The target is a DUF4145 domain-containing protein from Lentilactobacillus.

Target sequence: MNEIPKKCPICEYAGIQTILSKTKPVQGKNFGSAAYMVWVTKCENCQQPAAYRVDLNPVGNPIRFELIVPIATKIHDISQVIMDLSDRFVDTYHQAQIAERYGLTEIAGMGYRKALEILVTDFAMKDLFVTDEEAVKLPLSQLINKIPNEEIRDTAKAGAWIGNDEAHYFRENPNYGIDELKGWLSAFMSYVETVEKTKQASELVNSKNKLKPKSQN

Starting minibinder sequence: GEDSEEAAEEFLDEILREFISPEEKRKAAALLVILSSLADDPRMMAEAREALERRGLDEVFDLFERMSGQEIFPEMLAFVVARLEARAEEEDS

Computed backbone of the complex, before any changes:
Amino acid sequence: MNEIPKKCPICEYAGIQTILSKTKPVQGKNFGSAAYMVWVTKCENCQQPAAYRVDLNPVGNPIRFELIVPIATKIHDISQVIMDLSDRFVDTYHQAQIAERYGLTEIAGMGYRKALEILVTDFAMKDLFVTDEEAVKLPLSQLINKIPNEEIRDTAKAGAWIGNDEAHYFRENPNYGIDELKGWLSAFMSYVETVEKTKQASELVNSKNKLKPKSQN
Amino acid sequence: GEDSEEAAEEFLDEILREFISPEEKRKAAALLVILSSLADDPRMMAEAREALERRGLDEVFDLFERMSGQEIFPEMLAFVVARLEARAEEEDS
């Protein structure tokens, strides 16, 4: 059972991944736990590396492969609408959650702000007629200003710390911590979801033109 | 290839000298990953350095900067993070 998963976790190429390194077997921490190795691989197609935890049976043969890198995310509070809109947001948001779990609160806050910037940008390109060129050139504040709802603009500005030159917001403004930032990010995600779902409903209503039976064009 | 692994081993050894406990190793791994997502924003990187200095973690930031200058940075990051997680899991009590 010396087979790694046959699908690249990054590009989904169905082929053999080249093994770059294997660690020596290491005993699991709990009594009776399986020994394991770490394998680092490279995909033949996209040339990107991956890493797996490889559990061993008592004879020393692989019995289970678990992807470690890229980090598999379990996002419970992100809708499919958001996931379809921005892979970069999902990755950055999850990294912020992990950093927060390890007590890196200021860095996690920066991660959430970065995630918000990414979501604002990708939303603006999809739903506010911002070109790829504009998205690269314009300051985030100008992208936010394209949002029609004033309260949502304020939410995005607050979450992104626009106008704040220091990372002191959590320490110098005790009423506004990481929980408030996460709340503003959550509100912005809900707004994006509402826009996308409302567009779907409008498309359905408009496609049911009774004067044009079976019109698909 | 072999050169990628050897370079990554050097950075891993530096981290392991500074981060002894399993918790510290997991924290280092999480930190390296999120810094890679912030790296294209110089203002956020400056804020990150400042925050890490206050926590006594500025050496991790400096190490990240050295790693990010390597031609093989994506592979190096993957290797170092995976080894830190594995070492932390092994040592966890």
């Amino acid at each position: 059972m010396n087979e790694i998963p046959k699908k690249c976790p990054i590009c989904e190429y169905a082929g053999i991944q080249t093994i770059l390194s294997k660690t020596k077997p290491v005993q699991g921490k709990n009594f009776g736990s399986a020994a394991y190795m770490v394998w680092v691989t490279k995909c033949e197609n996209c040339q990107q590396p991956a890493a797996y935890r490889v559990d061993l049976n008592p004879v020393g043969n692989p019995i289970r492969f678990e992807l470690i890198v890229p980090i598999a995310t379990k996002i419970h509070d992100i809708s499919q609408v958001i996931m379809d809109l921005s892979d970069r947001f999902v990755d950055t948001y999850h990294q912020a959650q992990i950093a927060e779990r390890y007590g890196l609160t200021e860095i996690a806050g920066m991660g959430y702000r970065k995630a918000l910037e990414i979501l604002v940008t990708d939303f603006a390109m999809k739903d506010l007629f911002v070109t790829d060129e504009e998205a690269v050139k314009l300051p985030l504040s100008q992208l936010i200003n394209k949002i029609p709802n004033e309260e949502i603009r304020d939410t995005a500005k607050a979450g992104a710390w626009i106008g704040n030159d220091e990372a002191h917001y959590f320490r110098e403004n005790p009423n506004y911590g990481i929980d408030e930032l996460k709340g503003w990010l959550s509100a912005f995600m809900s707004y994006v979801e509402t826009v996308e779902k409302t567009k779907q409903a409008s498309e359905l209503v408009n496609s049911k033109n009774k004067l044009k039976p079976k019109s698909q064009n | 290839g072999e050169d990628s692994e050897e370079a990554a081993e050097e950075f891993l050894d530096e981290i392991l000298r500074e981060f002894i406990s399993p918790e510290e190793k997991r924290k280092a791994a999480a930190l390296l990953v999120i810094l890679s997502s912030l790296a294209d924003d110089p203002r956020m990187m400056a804020e990150a350095r400042e925050a890490l200095e206050r926590r006594g973690l500025d050496e991790v930031f400096d190490l990240f900067e050295r790693m990010s200058g390597q031609e093989i940075f994506p592979e190096m990051l993957a290797f170092v993070v995976a080894r830190l997680e594995a070492r932390a899991e092994e040592e966890d009590s």

All structures and binding effects here are computed predictions, not measurements.

## Candidate 1

Binding after mutating binder isoleucine 34 to methionine and phenylalanine 79 to leucine is predicted to be better than that of the starting design. In helix 2, Met34 still packs against target Gln95, Ala96 and Ile107, trading Ala99 for Gly111. In helix 5, Leu79 meets target Thr23 and Val38 instead of Val40, and binder Glu5 gains a hydrogen bond to the target's Lys24 backbone. Either new side chain may fit more comfortably, and both carry forward.

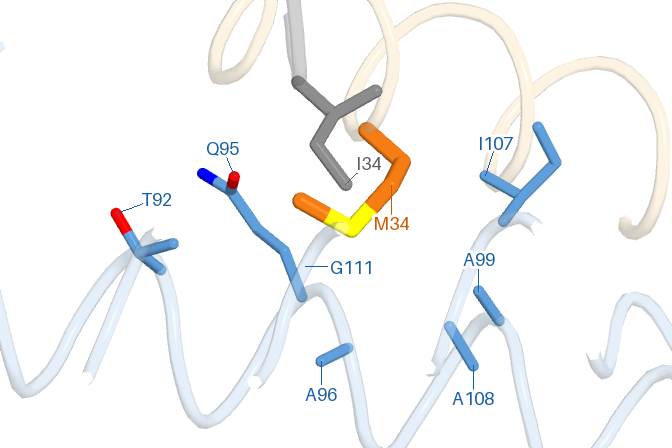
Isoleucine 34 to methionine near target Gln95, Ile107 and Gly111, with the old side chain gray, the new one orange and target residues blue. Throughout, dashed lines are the polar contacts of just the one model drawn; the text counts only contacts that most of the models share.

## Candidate 2

Introducing glutamate 5 to aspartate and serine 37 to proline sharply lowers the binder's predicted affinity. No reliable pose emerges. Glu5, in helix 1, had reached target Thr23 and Lys24, while Ser37 hydrogen-bonded to target Gln95. Aspartate has less reach, and proline lacks the hydroxyl and may distort helix 2.

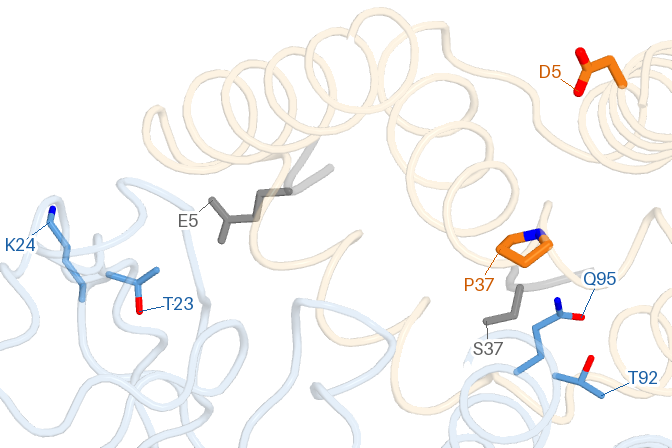
Serine 37 to proline and glutamate 5 to aspartate, with target Thr23, Lys24, Thr92 and Gln95.

## Candidate 3

The variant with serine 37 to proline and leucine 38 to phenylalanine is predicted to bind far worse. Leu38 had rested against target Met110 and Lys114, but the binder now cannot be placed with confidence. Proline 37 is shared with the previous candidate, making it the likelier cause.

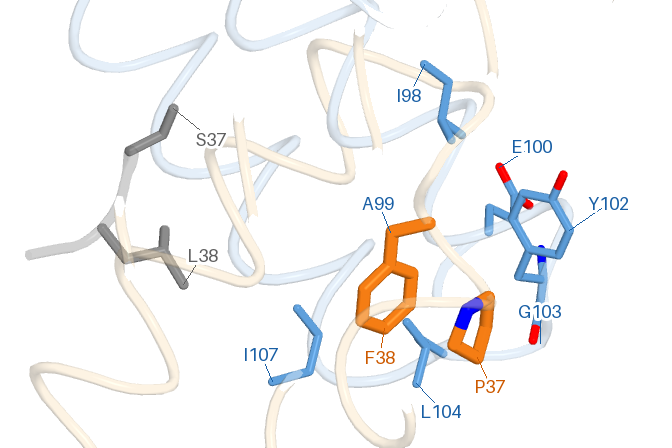
Leucine 38 to phenylalanine and serine 37 to proline, overlaid on the earlier pose, with target Ala99, Tyr102 and Ile107.

## Candidate 4

The arginine 26 to tyrosine and arginine 43 to lysine mutations severely compromise predicted affinity. Tyr26 keeps helix 2 against target Tyr102, and Lys43 in helix 3 hydrogen-bonds to target Asn164, which arginine only grazed. However, the binder shifts. New salt bridges form, but binder Glu5 and Arg55 lose their hydrogen bonds to the target backbone, which may cost more.

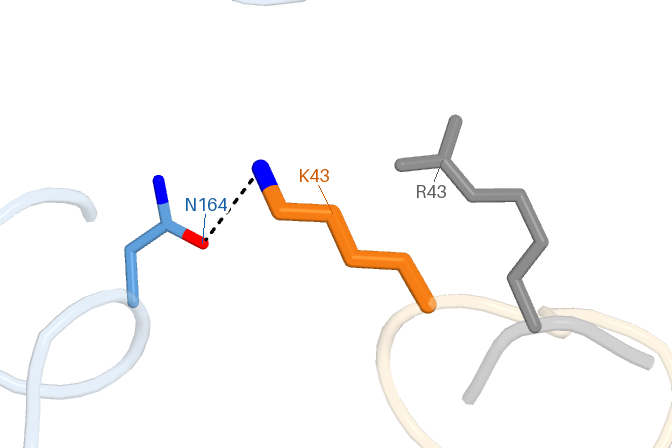
Arginine 43 to lysine beside target Asn164, with the old binder overlaid on the new pose.

## Candidate 5

Binding after valine 33 to alanine and glutamate 85 to tyrosine is predicted to be far worse than that of the best design so far, with no dependable pose. Val33 had packed against target Gln95, and Glu85 in helix 5 against target Ile68 and Ile71. Alanine may leave a gap, or the rigid tyrosine ring may crowd the isoleucines.

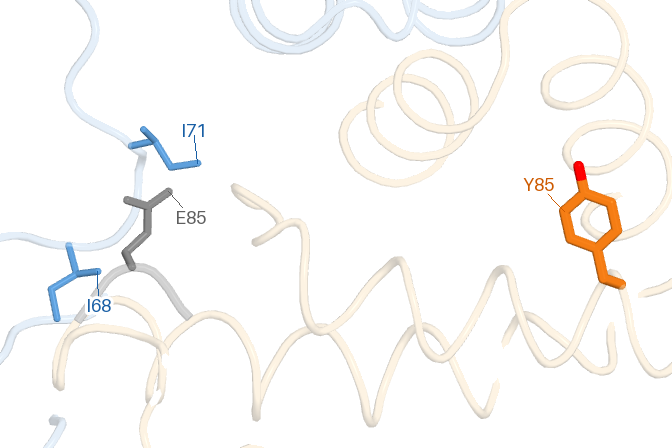
Glutamate 85 to tyrosine, overlaid on the earlier pose, with target Ile68 and Ile71.

## Candidate 6

Introducing leucine 57 to tryptophan and arginine 87 to glutamine greatly lowers predicted affinity and leaves the pose uncertain. Leu57 in helix 4 only brushed target Leu104, and Arg87 in helix 5 sat near the like-charged target Lys29. These contacts do not explain the loss, though tryptophan might disturb the binder's own packing.

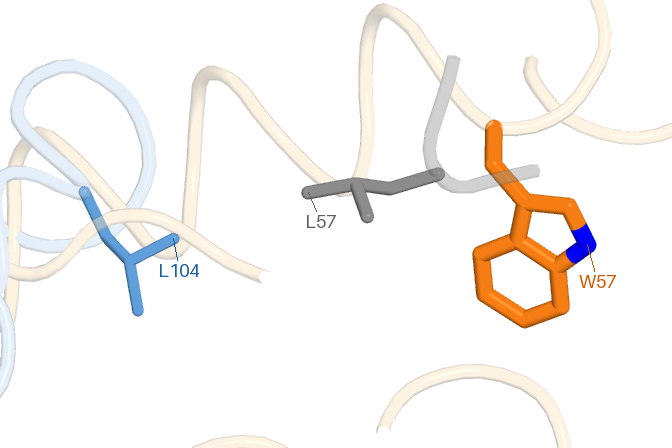
Leucine 57 to tryptophan, overlaid on the earlier pose, beside target Leu104.

## Candidate 7

The variant with leucine 38 to phenylalanine and arginine 83 to methionine is predicted to bind better. Phe38 keeps target Met110 and exchanges Lys114 for Ile107 and Gly111, where the missing side chain plausibly leaves room for a ring. In helix 5, Met83 packs against target Val38, which arginine scarcely touched. Both mutations put nonpolar side chains on nonpolar surface, so either could account for the gain. Both carry forward, and this becomes the best design so far.

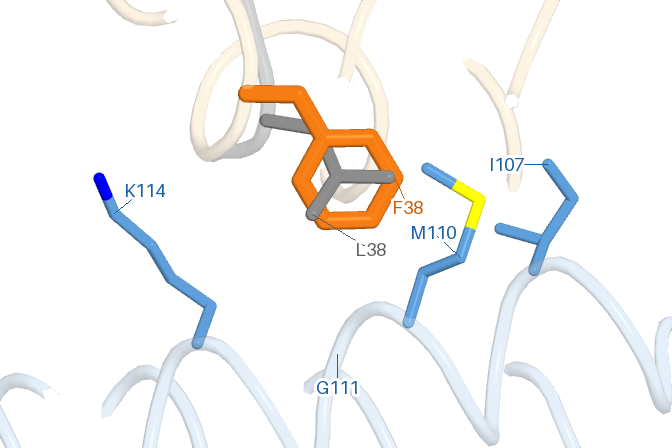
Leucine 38 to phenylalanine, with target Ile107, Met110, Gly111 and Lys114.

## Candidate 8

The alanine 86 to phenylalanine and glutamate 90 to tryptophan mutations compromise predicted affinity. Both lie in helix 5. Phe86 keeps target Tyr36 and adds Arg53, while Trp90 lies against target Gly28, Lys29 and Tyr36. Glu90's salt bridge with target Arg53 is gone, and the added aromatic packing apparently does not compensate.

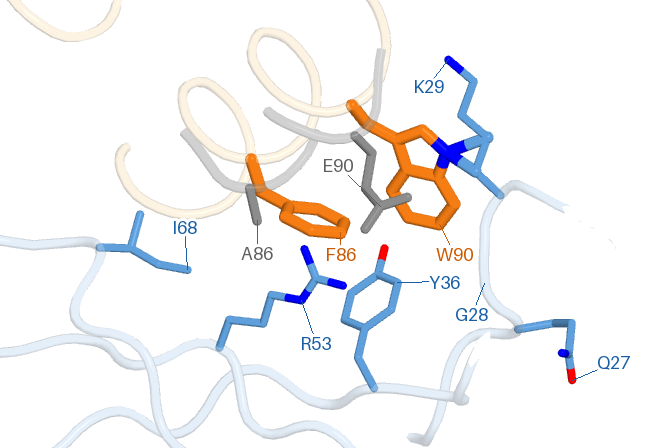
Glutamate 90 to tryptophan and alanine 86 to phenylalanine, with target Lys29, Tyr36 and Arg53.

## Candidate 9

Binding after glutamate 5 to asparagine and glutamate 90 to proline is predicted to be much worse than that of the best design so far. Asn5 hydrogen-bonds to target Ser21 instead of reaching Thr23 and Lys24. Pro90 merely grazes target Asn30, giving up Lys29, Tyr36 and the Arg53 salt bridge. Losing both anchors probably loosens the wider interface, since binder Phe38 also leaves target Ile107.

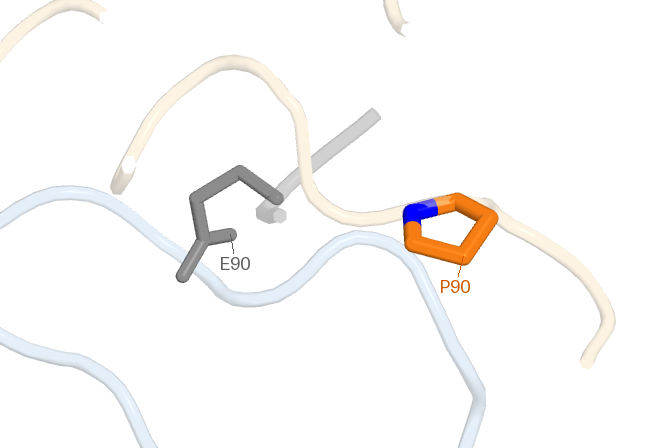
Glutamate 90 to proline, with the old binder overlaid on the new pose and no target residue near enough to draw.

## Candidate 10

Introducing glutamate 47 to isoleucine and alanine 48 to valine steeply lowers predicted affinity, and no convincing pose remains. Both original helix 3 residues packed against target Met110, and Glu47 formed a salt bridge with target Arg113. Isoleucine cannot replace that charge, and neighboring beta-branched side chains may strain the helix or crowd Met110.

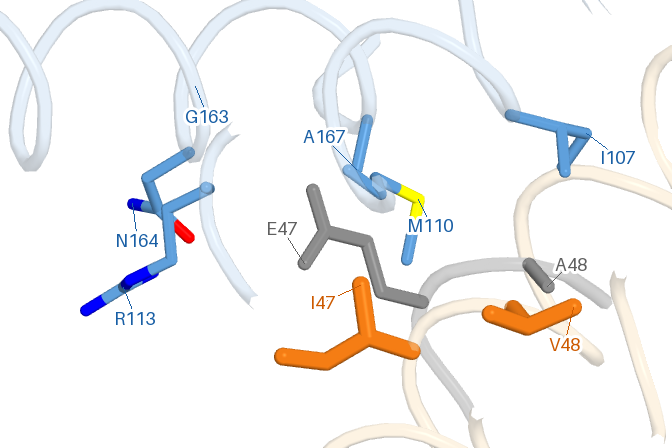
Glutamate 47 to isoleucine and alanine 48 to valine, with target Ile107, Met110 and Arg113.

## Candidate 11

The variant with methionine 34 to leucine and serine 37 to arginine is predicted to bind far worse, with its placement unresolved. Met34 had by now nestled among target Gln95, Ala96, Ala99, Ile107 and Gly111, while Ser37 lightly touched target Lys114. Leucine may lack methionine's reach, or arginine may bring unwelcome bulk and positive charge near the lysine.

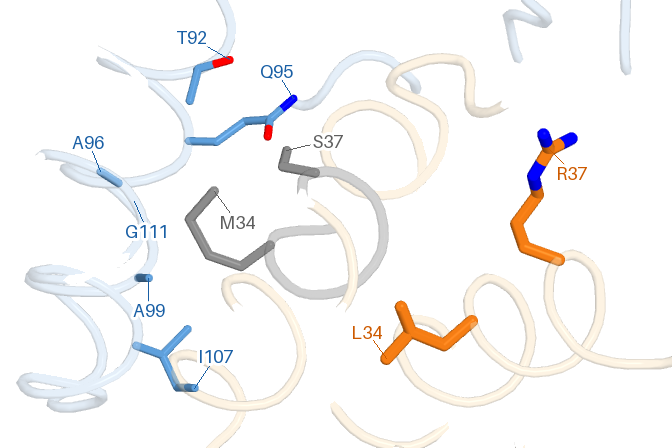
Methionine 34 to leucine and serine 37 to arginine, overlaid on the earlier pose, with target Gln95, Ile107 and Gly111.

## Candidate 12

The glutamate 23 to serine and glutamate 75 to leucine mutations badly compromise predicted affinity and yield no trustworthy pose. Glu23 in helix 2 had leaned on target Tyr102, and Glu75 in helix 5 on target Leu20. Serine may be too short, but leucine would seem to suit Leu20, so the contacts explain little of so large a drop.

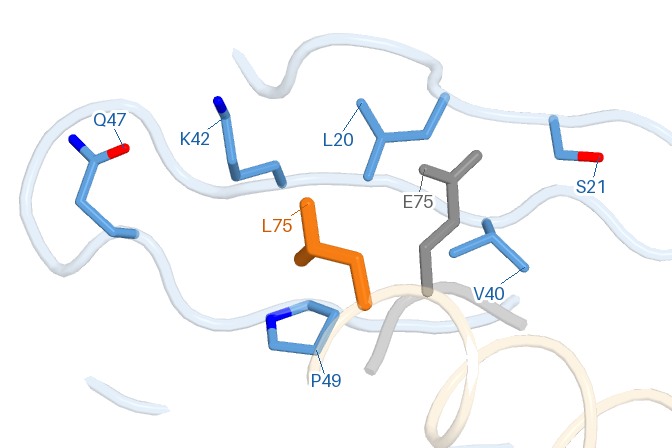
Glutamate 75 to leucine, with target Leu20, Val40, Lys42 and Pro49.

## Candidate 13

Binding after methionine 44 to isoleucine and alanine 51 to glutamine is predicted to fall far below that of the best design so far. In helix 3, Ile44 keeps target Met110 but loses Lys114, while Gln51 adds target Ile107 to its Glu106 contact. Binder Glu5 leaves target Thr23 and Lys24, although binder Glu9 now pairs with that lysine. The reshaped helix face may seat the binder less well.

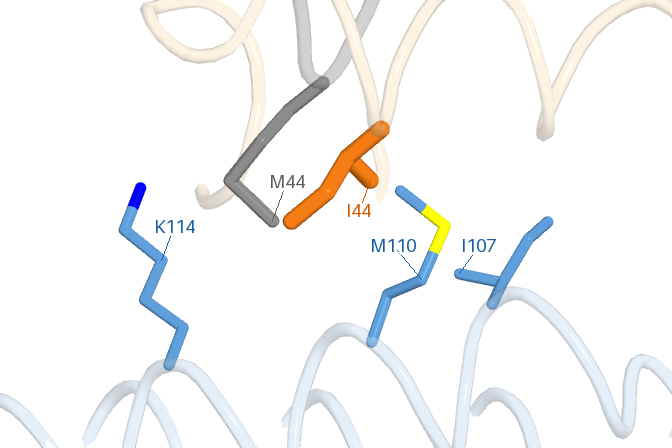
Methionine 44 to isoleucine, with target Ile107, Met110 and Lys114.

## Candidate 14

Introducing lysine 27 to arginine and phenylalanine 38 to tyrosine drastically lowers predicted affinity and leaves no credible pose. Lys27 in helix 2 had packed against target Tyr102 and Leu104. Tyrosine would bring a hydroxyl to Phe38's nonpolar site by target Ile107, Met110 and Gly111, possibly with no hydrogen-bond partner. Arginine's broader tip could also be responsible.

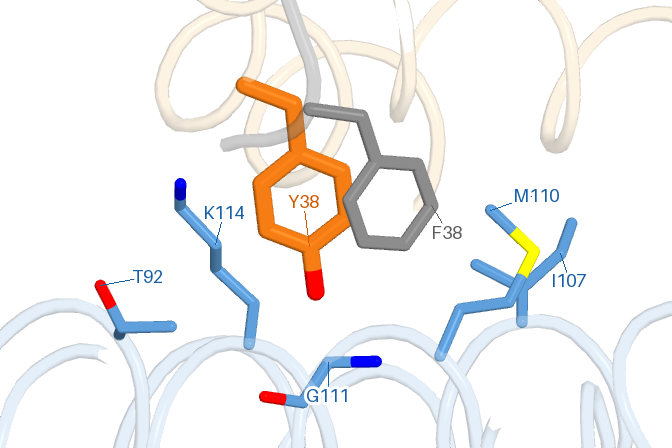
Phenylalanine 38 to tyrosine, with target Ile107, Met110 and Gly111.

## Candidate 15

The variant with leucine 79 to asparagine and glutamate 91 to glutamine is predicted to bind much worse. Neither new helix 5 residue holds a consistent contact. Leu79 had covered target Val38 and Val40, whereas Glu91 only skimmed target Lys29. A polar amide facing those valines is therefore the more plausible cause.

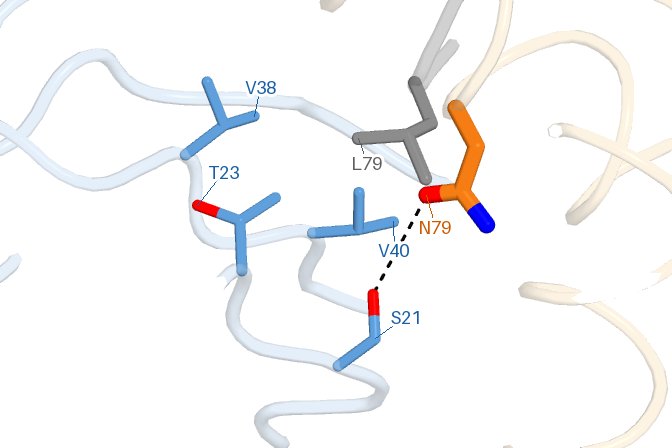
Leucine 79 to asparagine, with target Ser21, Thr23, Val38 and Val40.

## Candidate 16

The glutamate 5 to aspartate and alanine 78 to leucine mutations compromise predicted affinity. The shorter Asp5 loses the hydrogen bond to the target's Lys24 backbone. Leu78 keeps target Pro49 and adds Val40, Ala50 and Val69, but binder Pro74 leaves target Pro49 and binder Glu90 loses its salt bridge. The extra bulk may lift helix 5. Aspartate 5 still permits a pose here, which further implicates proline 37 in candidate 2.

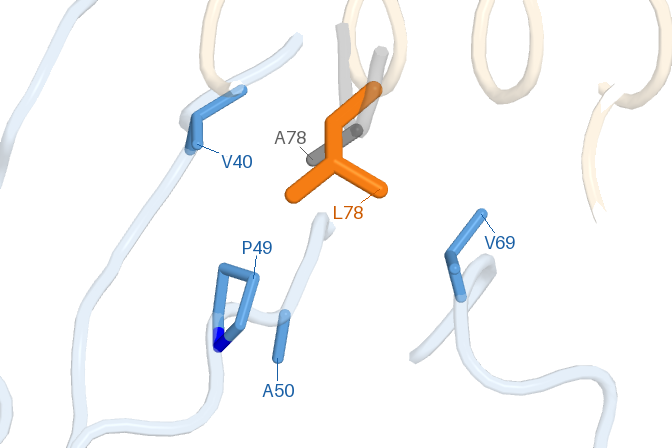
Alanine 78 to leucine, with target Val40, Pro49, Ala50 and Val69.

## What the predictions favor

Candidate 7 is the best design overall, predicted to bind far better than the start and with a confidently modelled interface. It carries Met34, Phe38, Leu79 and Met83.

Final sequence: GEDSEEAAEEFLDEILREFISPEEKRKAAALLVMLSSFADDPRMMAEAREALERRGLDEVFDLFERMSGQEIFPEMLALVVAMLEARAEEEDS

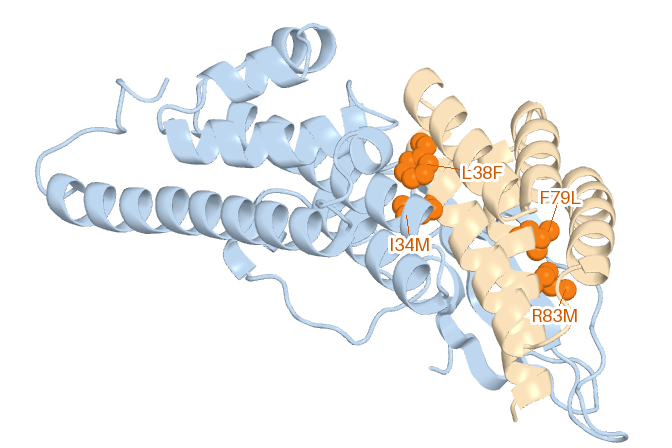
The final complex, with the target pale blue, the binder pale orange and side chains that differ from the start as orange spheres.

The predictions favor nonpolar packing on two target surfaces, though mutations were always paired, so individual preferences are inferences. Against the target helices around Ile107, Met110 and Gly111, the binder does best with flexible methionines at 34 and 44, phenylalanine at 38 and small alanines at 48 and 51. Against the strand bearing target Val38 and Val40, it does best with leucine at 79 and methionine at 83, flanked by alanines at 78 and 86.

Charged residues hold the edges. Binder Asp40, Glu47, Arg55 and Glu90 pair with target Lys114, Arg113, Glu106 and Arg53, respectively. Binder Glu5 reaches the target's Lys24 backbone, and binder Glu23, Arg26 and Lys27 rest against target Tyr102.

The predictions argue against proline at binder positions 37 and 90, polar groups at 38 and 79, a shorter side chain at 5, and giving up salt bridges or enlarging the interface alanines for extra packing.